# Fitting a minibinder to a hemerythrin family protein

How does a binder cover an oily patch surrounded by charges of both signs? This site on a hemerythrin family protein from Undibacterium poses that problem: its helices display leucine, phenylalanine and tryptophan among arginines and glutamates, which are costly to bury without partners.

Target sequence: MSVHDSMIDEDHKTLIGMVNELHDAADLGQDYITLSNILHRLATYTQEHFQREEDLMKSIAYPRFKAHKEQHKKLLERVTDLQKELNRARELVAIETAELLRFWLTSHILLSDKHLAETLHGTLVMSKTEQLPTTD

Starting minibinder, 92 residues: MPYRFNFSRREKREIRRLLRRLEREVRRSGLPDEYKRLFRRLIRAVLRDPEQYLSKAFLMTLKDMLEIQFGDKVSEIIDILKELIEIMRRKE

The two are predicted to dock like this:
């Protein structure tokens, strides 16, 4: 469905933009408050995005819903844990943290969300072909 | 209030041993080059100053990501990460 695909695609673009913002701020040597604020916005938007995906997965009875939701839960927990370490002024490797989050989020999009998208496509195709448009 | 761990001399030796083992397993692995570069940067930073750069949250994140993406193909790396995480847990 174009509406759900468009919204999810825009979410992915926004998330990648936030991760790039985090990376650029870390690369420029921005302070912990700046990095923590970016990470907080990323965590908030990620939670909203994951809720939208989970609602979509429910709407199609997605077979891998539980596994996909568990990946969402883990990612959110780790983003939150990393933010807490930054807030405590613990010296993380700030640019490596941004790189790790970019790798994980990009990989989740490419691997897990791709499977969801393919399932949606198969569902849409099956719905169209279930009509028997011709008889002899 | 900042958290600062003070590792004992024994703990620092253990960390260095694990990091050298980690470097070898990463080099031998089929991980994509970008992940290998991330590991090399991490290892160098922690070898320089483990109290400053060793982060339980970072290690757990890396372990979780690798388990999901690569599974059994990186089991040796996962095991080393678990050992490092356990050292951090003992200090809490």
């Amino acid at each position: 469905m174009s509406v759900h695909d468009s919204m999810i695609d825009e979410d992915h673009k926004t998330l990648i933009g936030m991760v790039n913002e985090l990376h650029d701020a870390a690369d420029l040597g921005q302070d912990y408050i700046t990095l923590s604020n970016i990470l907080h916005r990323l965590a908030t938007y990620t939670q909203e995005h994951f809720q939208r995906e989970e609602d979509l997965m429910k709407s199609i009875a997605y077979p891998r819903f539980k596994a996909h939701k568990e990946q969402h839960k883990k990612l959110l927990e780790r983003v939150t844990d990393l933010q807490k370490e930054l807030n405590r002024a613990r010296e993380l490797v700030a640019i490596e943290t941004a790189e790790l989050l970019r790798f994980w989020l990009t990989s989740h999009i490419l691997l897990s969300d791709k499977h969801l998208a393919e399932t949606l496509h198969g569902t849409l195709v099956m719905s169209k072909t279930e009509q028997l448009p011709t008889t002899d | 209030m900042p958290y600062r761990f003070n590792f004992s001399r024994r703990e620092k030796r253990e960390i260095r041993r694990l990091l050298r083992r980690l470097e070898r397993e990463v080099r031998r692995s089929g991980l994509p080059d970008e992940y290998k570069r991330l590991f090399r940067r991490l290892i160098r930073a922690v070898l320089r100053d483990p109290e400053q750069y060793l982060s339980k949250a970072f290690l757990m994140t890396l372990k979780d990501m690798l388990e999901i993406q690569f599974g059994d193909k990186v089991s040796e790396i996962i095991d080393i990460l678990k050992e490092l995480i356990e050292i951090m847990r003992r200090k809490e």

All structures and changes in binding here come from computation, and none has been confirmed by measurement. Each variant is built from, and compared with, the best design so far, called the working design.

## The hydrophobic centre

Q: Does changing tyrosine 53 to tryptophan and threonine 61 to aspartate improve recognition of the target?

A: No, predicted recognition is far worse. Binder Tyr53 originally touches target Val93, and binder Thr61 lies against target Arg78, Leu100 and Trp104. The variant has no reliable placement, so the cause is uncertain, though burying aspartate's charge could be costly.

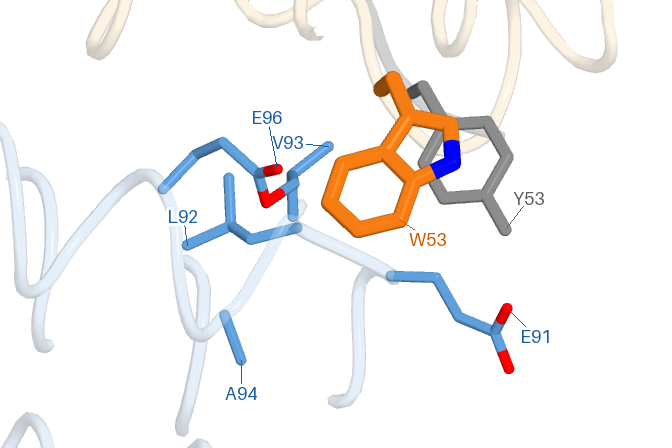
Tyrosine 53 to tryptophan, overlaid on the earlier pose near target Val93, with the old side chain gray, the new one orange and target residues blue. In every panel, a dashed line is a polar contact in that particular model; a bond that most other predictions lack is treated as absent in the text.

Q: Is changing alanine 57 to leucine and leucine 62 to serine likely to strengthen binding?

A: No, it is predicted to weaken it greatly. Binder Ala57 sits against target Asp81, Leu82 and Glu85, and binder Leu62 against target Leu100. No dependable arrangement emerges for the variant, leaving crowding at 57 and polarity at 62 as guesses.

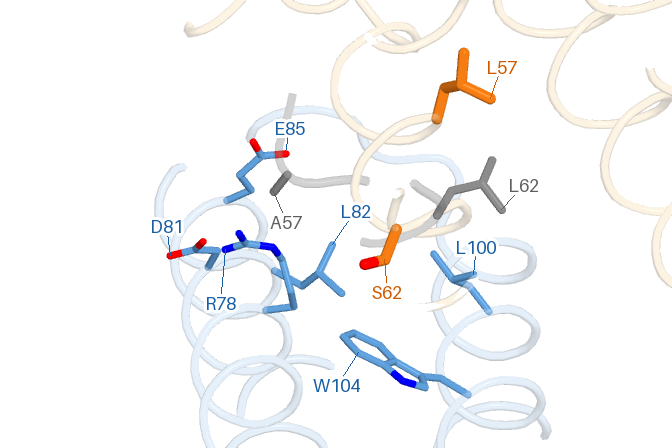
Alanine 57 to leucine and leucine 62 to serine, overlaid on the earlier pose near target Glu85 and Leu100.

Q: If the leucine 62 to alanine variant were made, would it lose grip?

A: No, its predicted grip tightens, and it becomes the working design. Alanine only grazes target Leu100, but binder Leu38, Leu42 and Leu54 gain contacts with target Glu99, Glu96 and Arg90, respectively. A small nonpolar residue may let the binder settle more favorably.

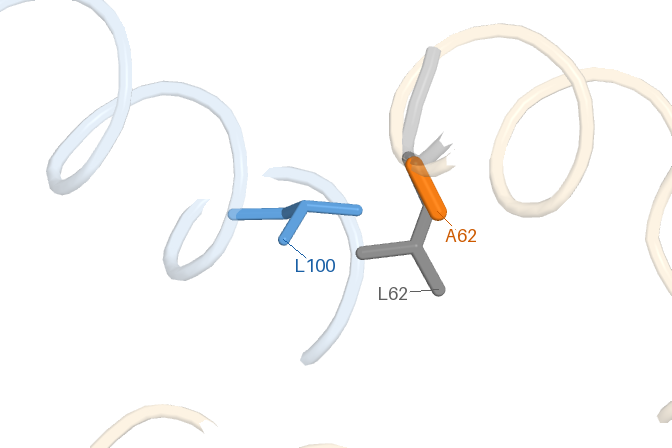
Leucine 62 to alanine beside target Leu100.

Q: True or false: changing leucine 42 to phenylalanine, phenylalanine 58 to tryptophan and threonine 61 to serine weakens the binder?

A: False; modelled binding barely shifts, and the working design stays. Binder Phe42 adds contact with target Val93, binder Trp58 hydrogen-bonds to the backbone of target Glu96, and binder Ser61 loses target Leu101. Gains and losses may cancel.

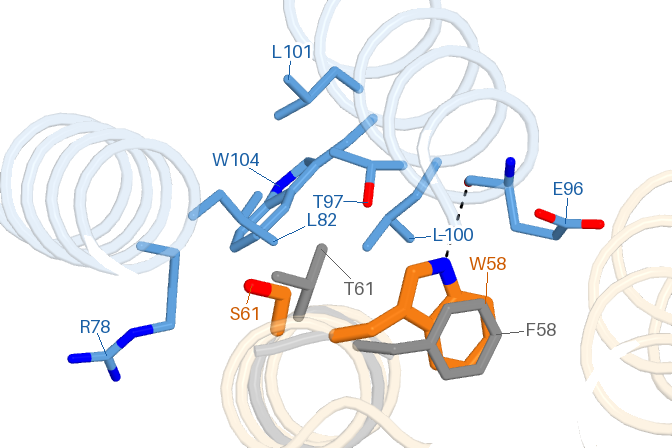
Threonine 61 to serine and phenylalanine 58 to tryptophan near target Glu96, Leu100 and Trp104.

Q: Could changing tyrosine 3 to phenylalanine and methionine 65 to phenylalanine cost some grip?

A: No, the computed grip tightens, and both are kept. Binder position 3 makes no lasting contact either way. Position 65 trades target Leu100 for Phe103 while retaining Trp104, suggesting that a ring suits these aromatic neighbours, although neither substitution is tested alone.

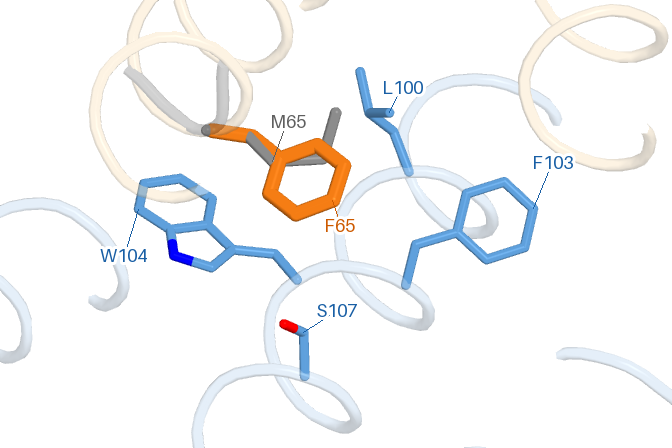
Methionine 65 to phenylalanine beside target Phe103 and Trp104.

## Around target Glu96 and Leu100

Q: Does changing leucine 42 to lysine, alanine 45 to lysine and isoleucine 68 to tyrosine improve recognition?

A: Yes, predicted recognition improves, and all three carry forward. Both lysines form salt bridges with target Glu96, replacing one from binder Arg41. Binder Tyr68 touches target Gln71, as isoleucine does. Charge pairing is a plausible contributor, but its share is unknown.

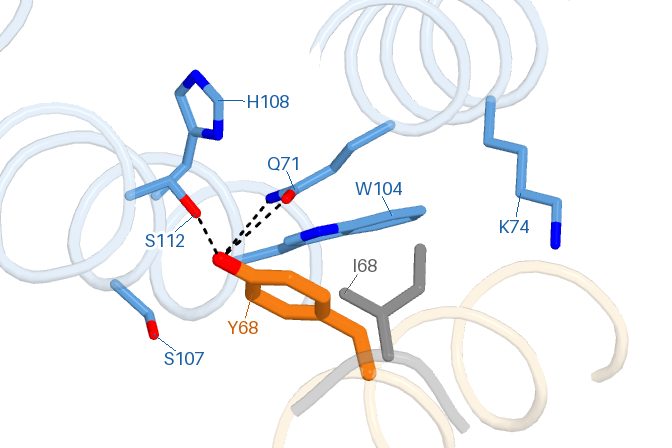
Isoleucine 68 to tyrosine near target Gln71, Trp104 and Ser112.

Q: Is changing glutamate 34 to lysine and lysine 56 to leucine likely to strengthen binding?

A: Yes, stronger binding is predicted, and both join the working design. Binder position 34 gives up a salt bridge with target Arg102 but stays against Phe103. The backbone of binder Leu56 now hydrogen-bonds to target Glu85, and that of binder Phe3 to target Arg88 and Arg90, perhaps outweighing the loss.

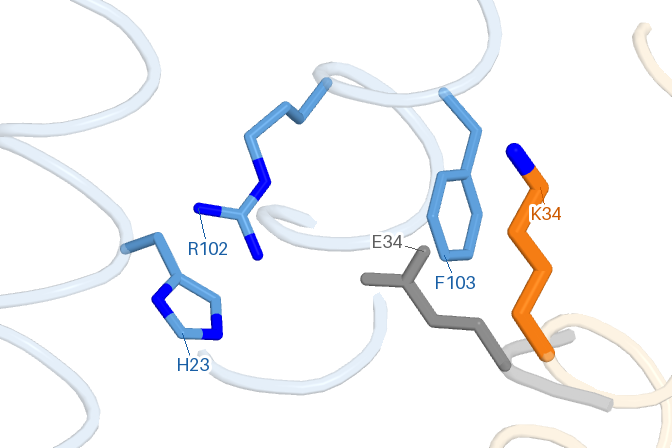
Glutamate 34 to lysine near target Arg102 and Phe103.

Q: If the phenylalanine 58 to leucine variant were made, would it lose grip?

A: Yes, its predicted grip loosens, so phenylalanine stays. The ring rests on target Glu96 and Leu100, whereas leucine leaves Leu100 and touches Val93 and Thr97. A broad hydrophobic ring probably covers this surface better.

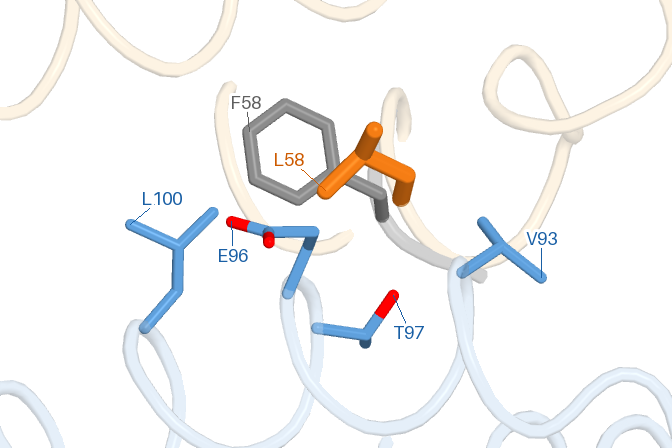
Phenylalanine 58 to leucine among target Val93, Glu96, Thr97 and Leu100.

Q: True or false: changing proline 2 to leucine and threonine 61 to valine weakens the binder?

A: True, it is predicted to be far weaker. Binder position 2 still touches target Ala89, but binder Phe3 loses its backbone hydrogen bond to target Arg88. Valine, lacking threonine's hydroxyl, exchanges target Trp104 for Thr97. Either substitution could be responsible.

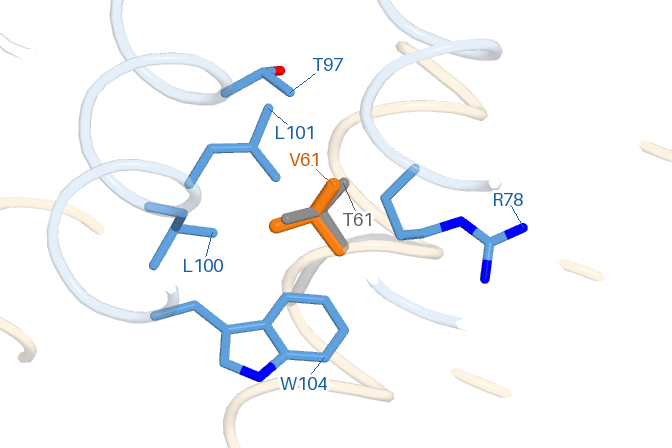
Threonine 61 to valine near target Thr97, Leu100 and Trp104.

Q: Could changing phenylalanine 3 to tyrosine, glutamine 52 to leucine and methionine 60 to arginine cost some grip?

A: No, the modelled grip stays about the same, and none is adopted. Binder positions 3 and 52 keep their backbone hydrogen bonds to target Arg90. Binder Arg60 pairs with target Asp81 but approaches the positive Arg78, so repulsion may offset attraction.

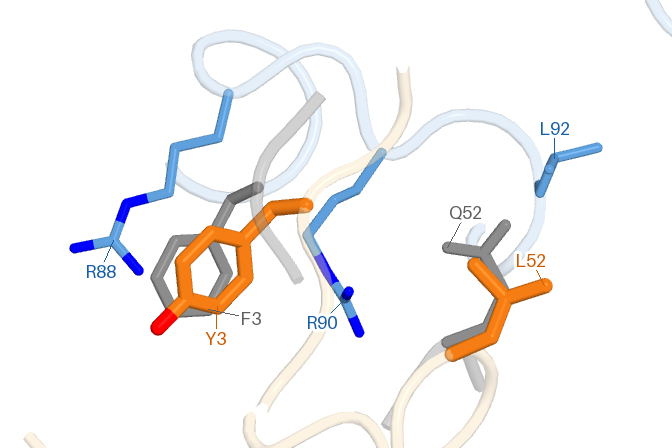
Phenylalanine 3 to tyrosine and glutamine 52 to leucine near target Arg88 and Arg90.

Q: Does changing threonine 61 to histidine and glutamine 69 to serine improve recognition?

A: No, predicted recognition worsens sharply. Histidine hydrogen-bonds to the backbone of target Arg78 but loses Trp104, while the shorter serine forfeits glutamine's hydrogen bond to target Ser107. Bulk at binder position 61 may be part of the problem.

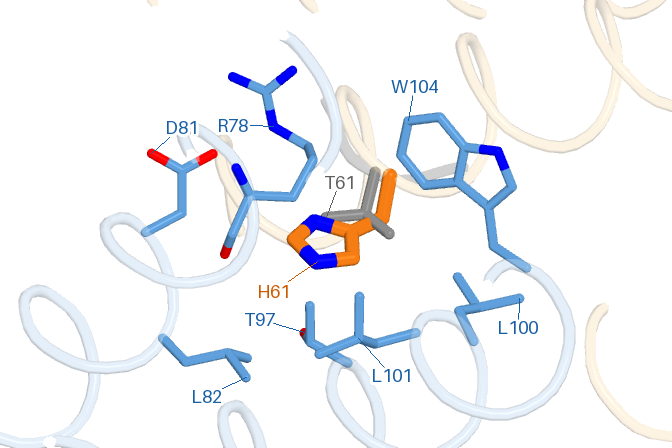
Threonine 61 to histidine near target Arg78, Leu101 and Trp104.

## The target loop and the flanks of the site

Q: Is changing phenylalanine 5 to glutamate and serine 55 to tryptophan likely to strengthen binding?

A: No, much weaker binding is expected. Despite its complementary charge, glutamate scarcely reaches target Arg90, where the phenylalanine rests. Tryptophan spreads over target Glu85, Arg90, Val93 and Ala94 but sacrifices serine's hydrogen bond to Glu85. Touching more residues need not mean fitting better.

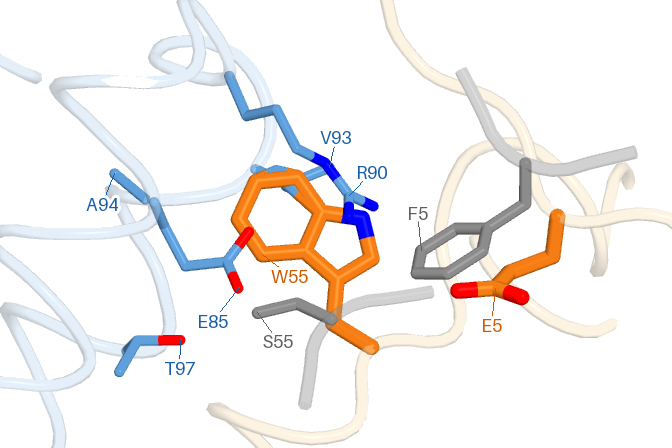
Serine 55 to tryptophan and phenylalanine 5 to glutamate near target Glu85 and Arg90.

Q: If a variant changed proline 2 to tryptophan, phenylalanine 58 to histidine and tyrosine 68 to histidine, would it lose grip?

A: Yes, its computed grip loosens greatly. Binder Trp2 leaves target Ala89, and binder Phe3 loses its hydrogen bonds to that loop. Binder His58 hydrogen-bonds to target Thr97 but may be too polar beside Leu100. Binder His68 loses target Trp104 and Ser112.

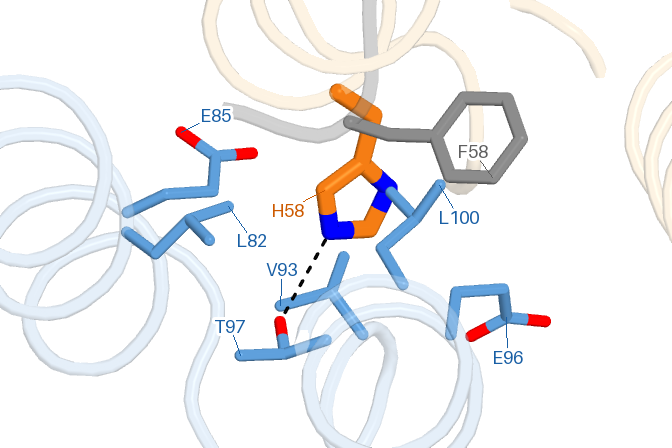
Phenylalanine 58 to histidine near target Glu96, Thr97 and Leu100.

Q: True or false: changing phenylalanine 7 to leucine and glutamine 69 to methionine weakens the binder?

A: False; predicted binding hardly moves, and neither is kept. Binder position 7 has no stable target contact before or after. Methionine leans on target Ser107 without glutamine's hydrogen bond, suggesting that this bond is dispensable.

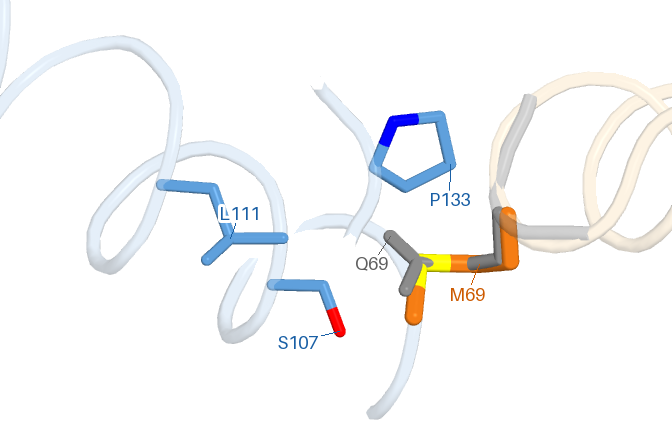
Glutamine 69 to methionine near target Ser107 and Leu111.

Q: Could changing glutamate 51 to aspartate cost some grip?

A: No, the predicted grip stays much as before, and glutamate remains. Both acids merely brush target Arg90, so their length probably matters little.

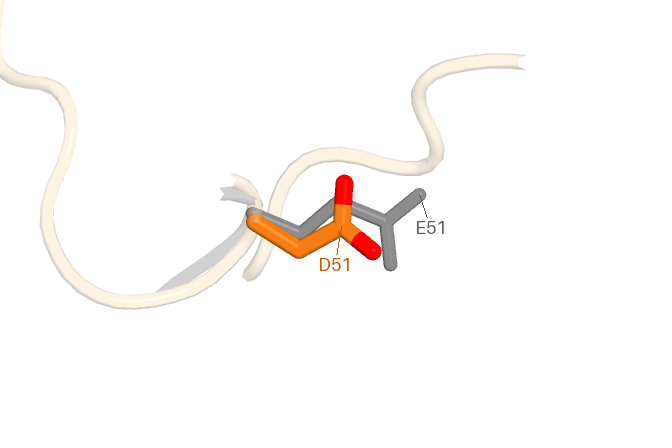
Glutamate 51 to aspartate, with no target residue close enough to draw.

Q: Does changing lysine 45 to alanine, phenylalanine 65 to methionine and tyrosine 68 to isoleucine improve recognition?

A: No, modelled recognition worsens. Restoring these starting residues removes, respectively, a salt bridge to target Glu96, contact with target Phe103 and a hydrogen bond to target Ser112. This supports the working design's residues as a group.

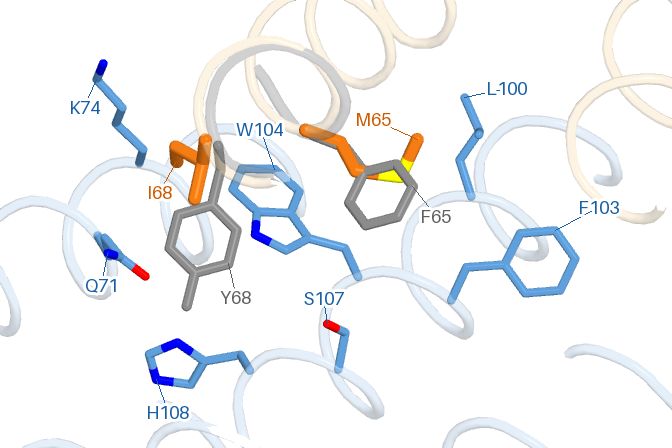
Tyrosine 68 to isoleucine and phenylalanine 65 to methionine near target Gln71, Phe103 and Trp104.

Q: Is changing phenylalanine 3 to aspartate, glutamine 52 to tryptophan and aspartate 64 to tyrosine likely to strengthen binding?

A: No, the prediction is far weaker binding. In the working design, Phe3 and Gln52 hold target Arg90, and binder Asp64 forms a salt bridge with target Arg78 that tyrosine cannot make. The variant cannot be placed reliably, so its contacts offer no explanation.

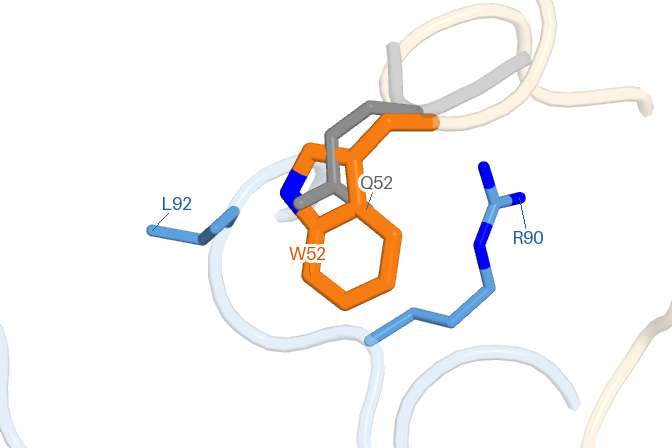
Glutamine 52 to tryptophan, overlaid on the earlier pose near target Arg90 and Leu92.

Q: If a variant changed leucine 56 to glutamine, phenylalanine 58 to alanine and aspartate 64 to glutamate, would it lose grip?

A: Yes, its predicted grip loosens greatly. Binder Glu64 preserves the salt bridge to target Arg78, but binder Gln56 loses the backbone hydrogen bond to target Glu85, and binder Ala58 hardly reaches target Leu100. The missing ring is a likely contributor.

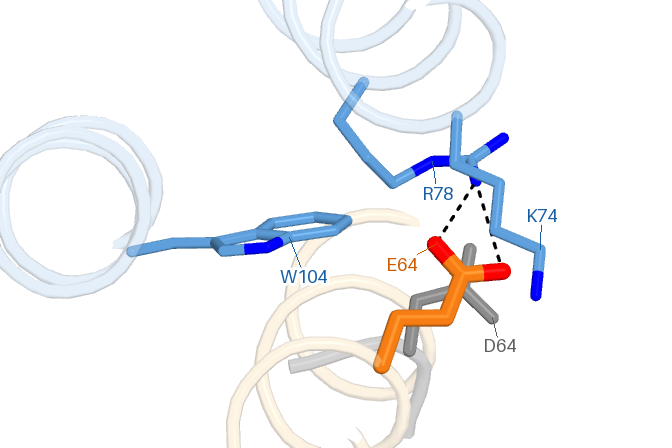
Aspartate 64 to glutamate near target Lys74, Arg78 and Trp104.

## The whole interface

The best design is the working design completed by glutamate 34 to lysine and lysine 56 to leucine. It also carries Phe3, Lys42, Lys45, Ala62, Phe65 and Tyr68, and is predicted to bind far better than the start.

Final sequence: MPFRFNFSRREKREIRRLLRRLEREVRRSGLPDKYKRLFRRKIRKVLRDPEQYLSLAFLMTAKDFLEYQFGDKVSEIIDILKELIEIMRRKE

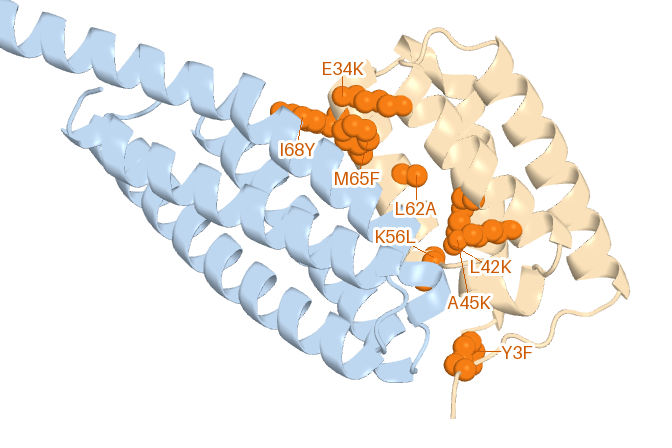
The final complex, with the target pale blue, the binder pale orange and side chains that differ from the start as orange spheres.

At the centre, the predictions favor a large hydrophobic ring at binder position 58, a small hydroxyl-bearing residue at 61 and alanine at 62, all near target Leu100. They also favor binder Phe65 and Tyr68 beside target Trp104.

Around the edge, the favored design places lysines 42 and 45 against target Glu96 and an acid at 64 against target Arg78. Binder Ser55 and the backbone of Leu56 hold target Glu85, while binder Pro2, Phe3 and Phe5 meet the target loop from Arg88 to Arg90.

The predictions discourage small or polar replacements at binder position 58, bulk at 55 or 57, and aspartate, valine or histidine at 61. Most of these preferences come from combined substitutions; the most direct evidence is for phenylalanine over leucine at 58 and alanine over leucine at 62.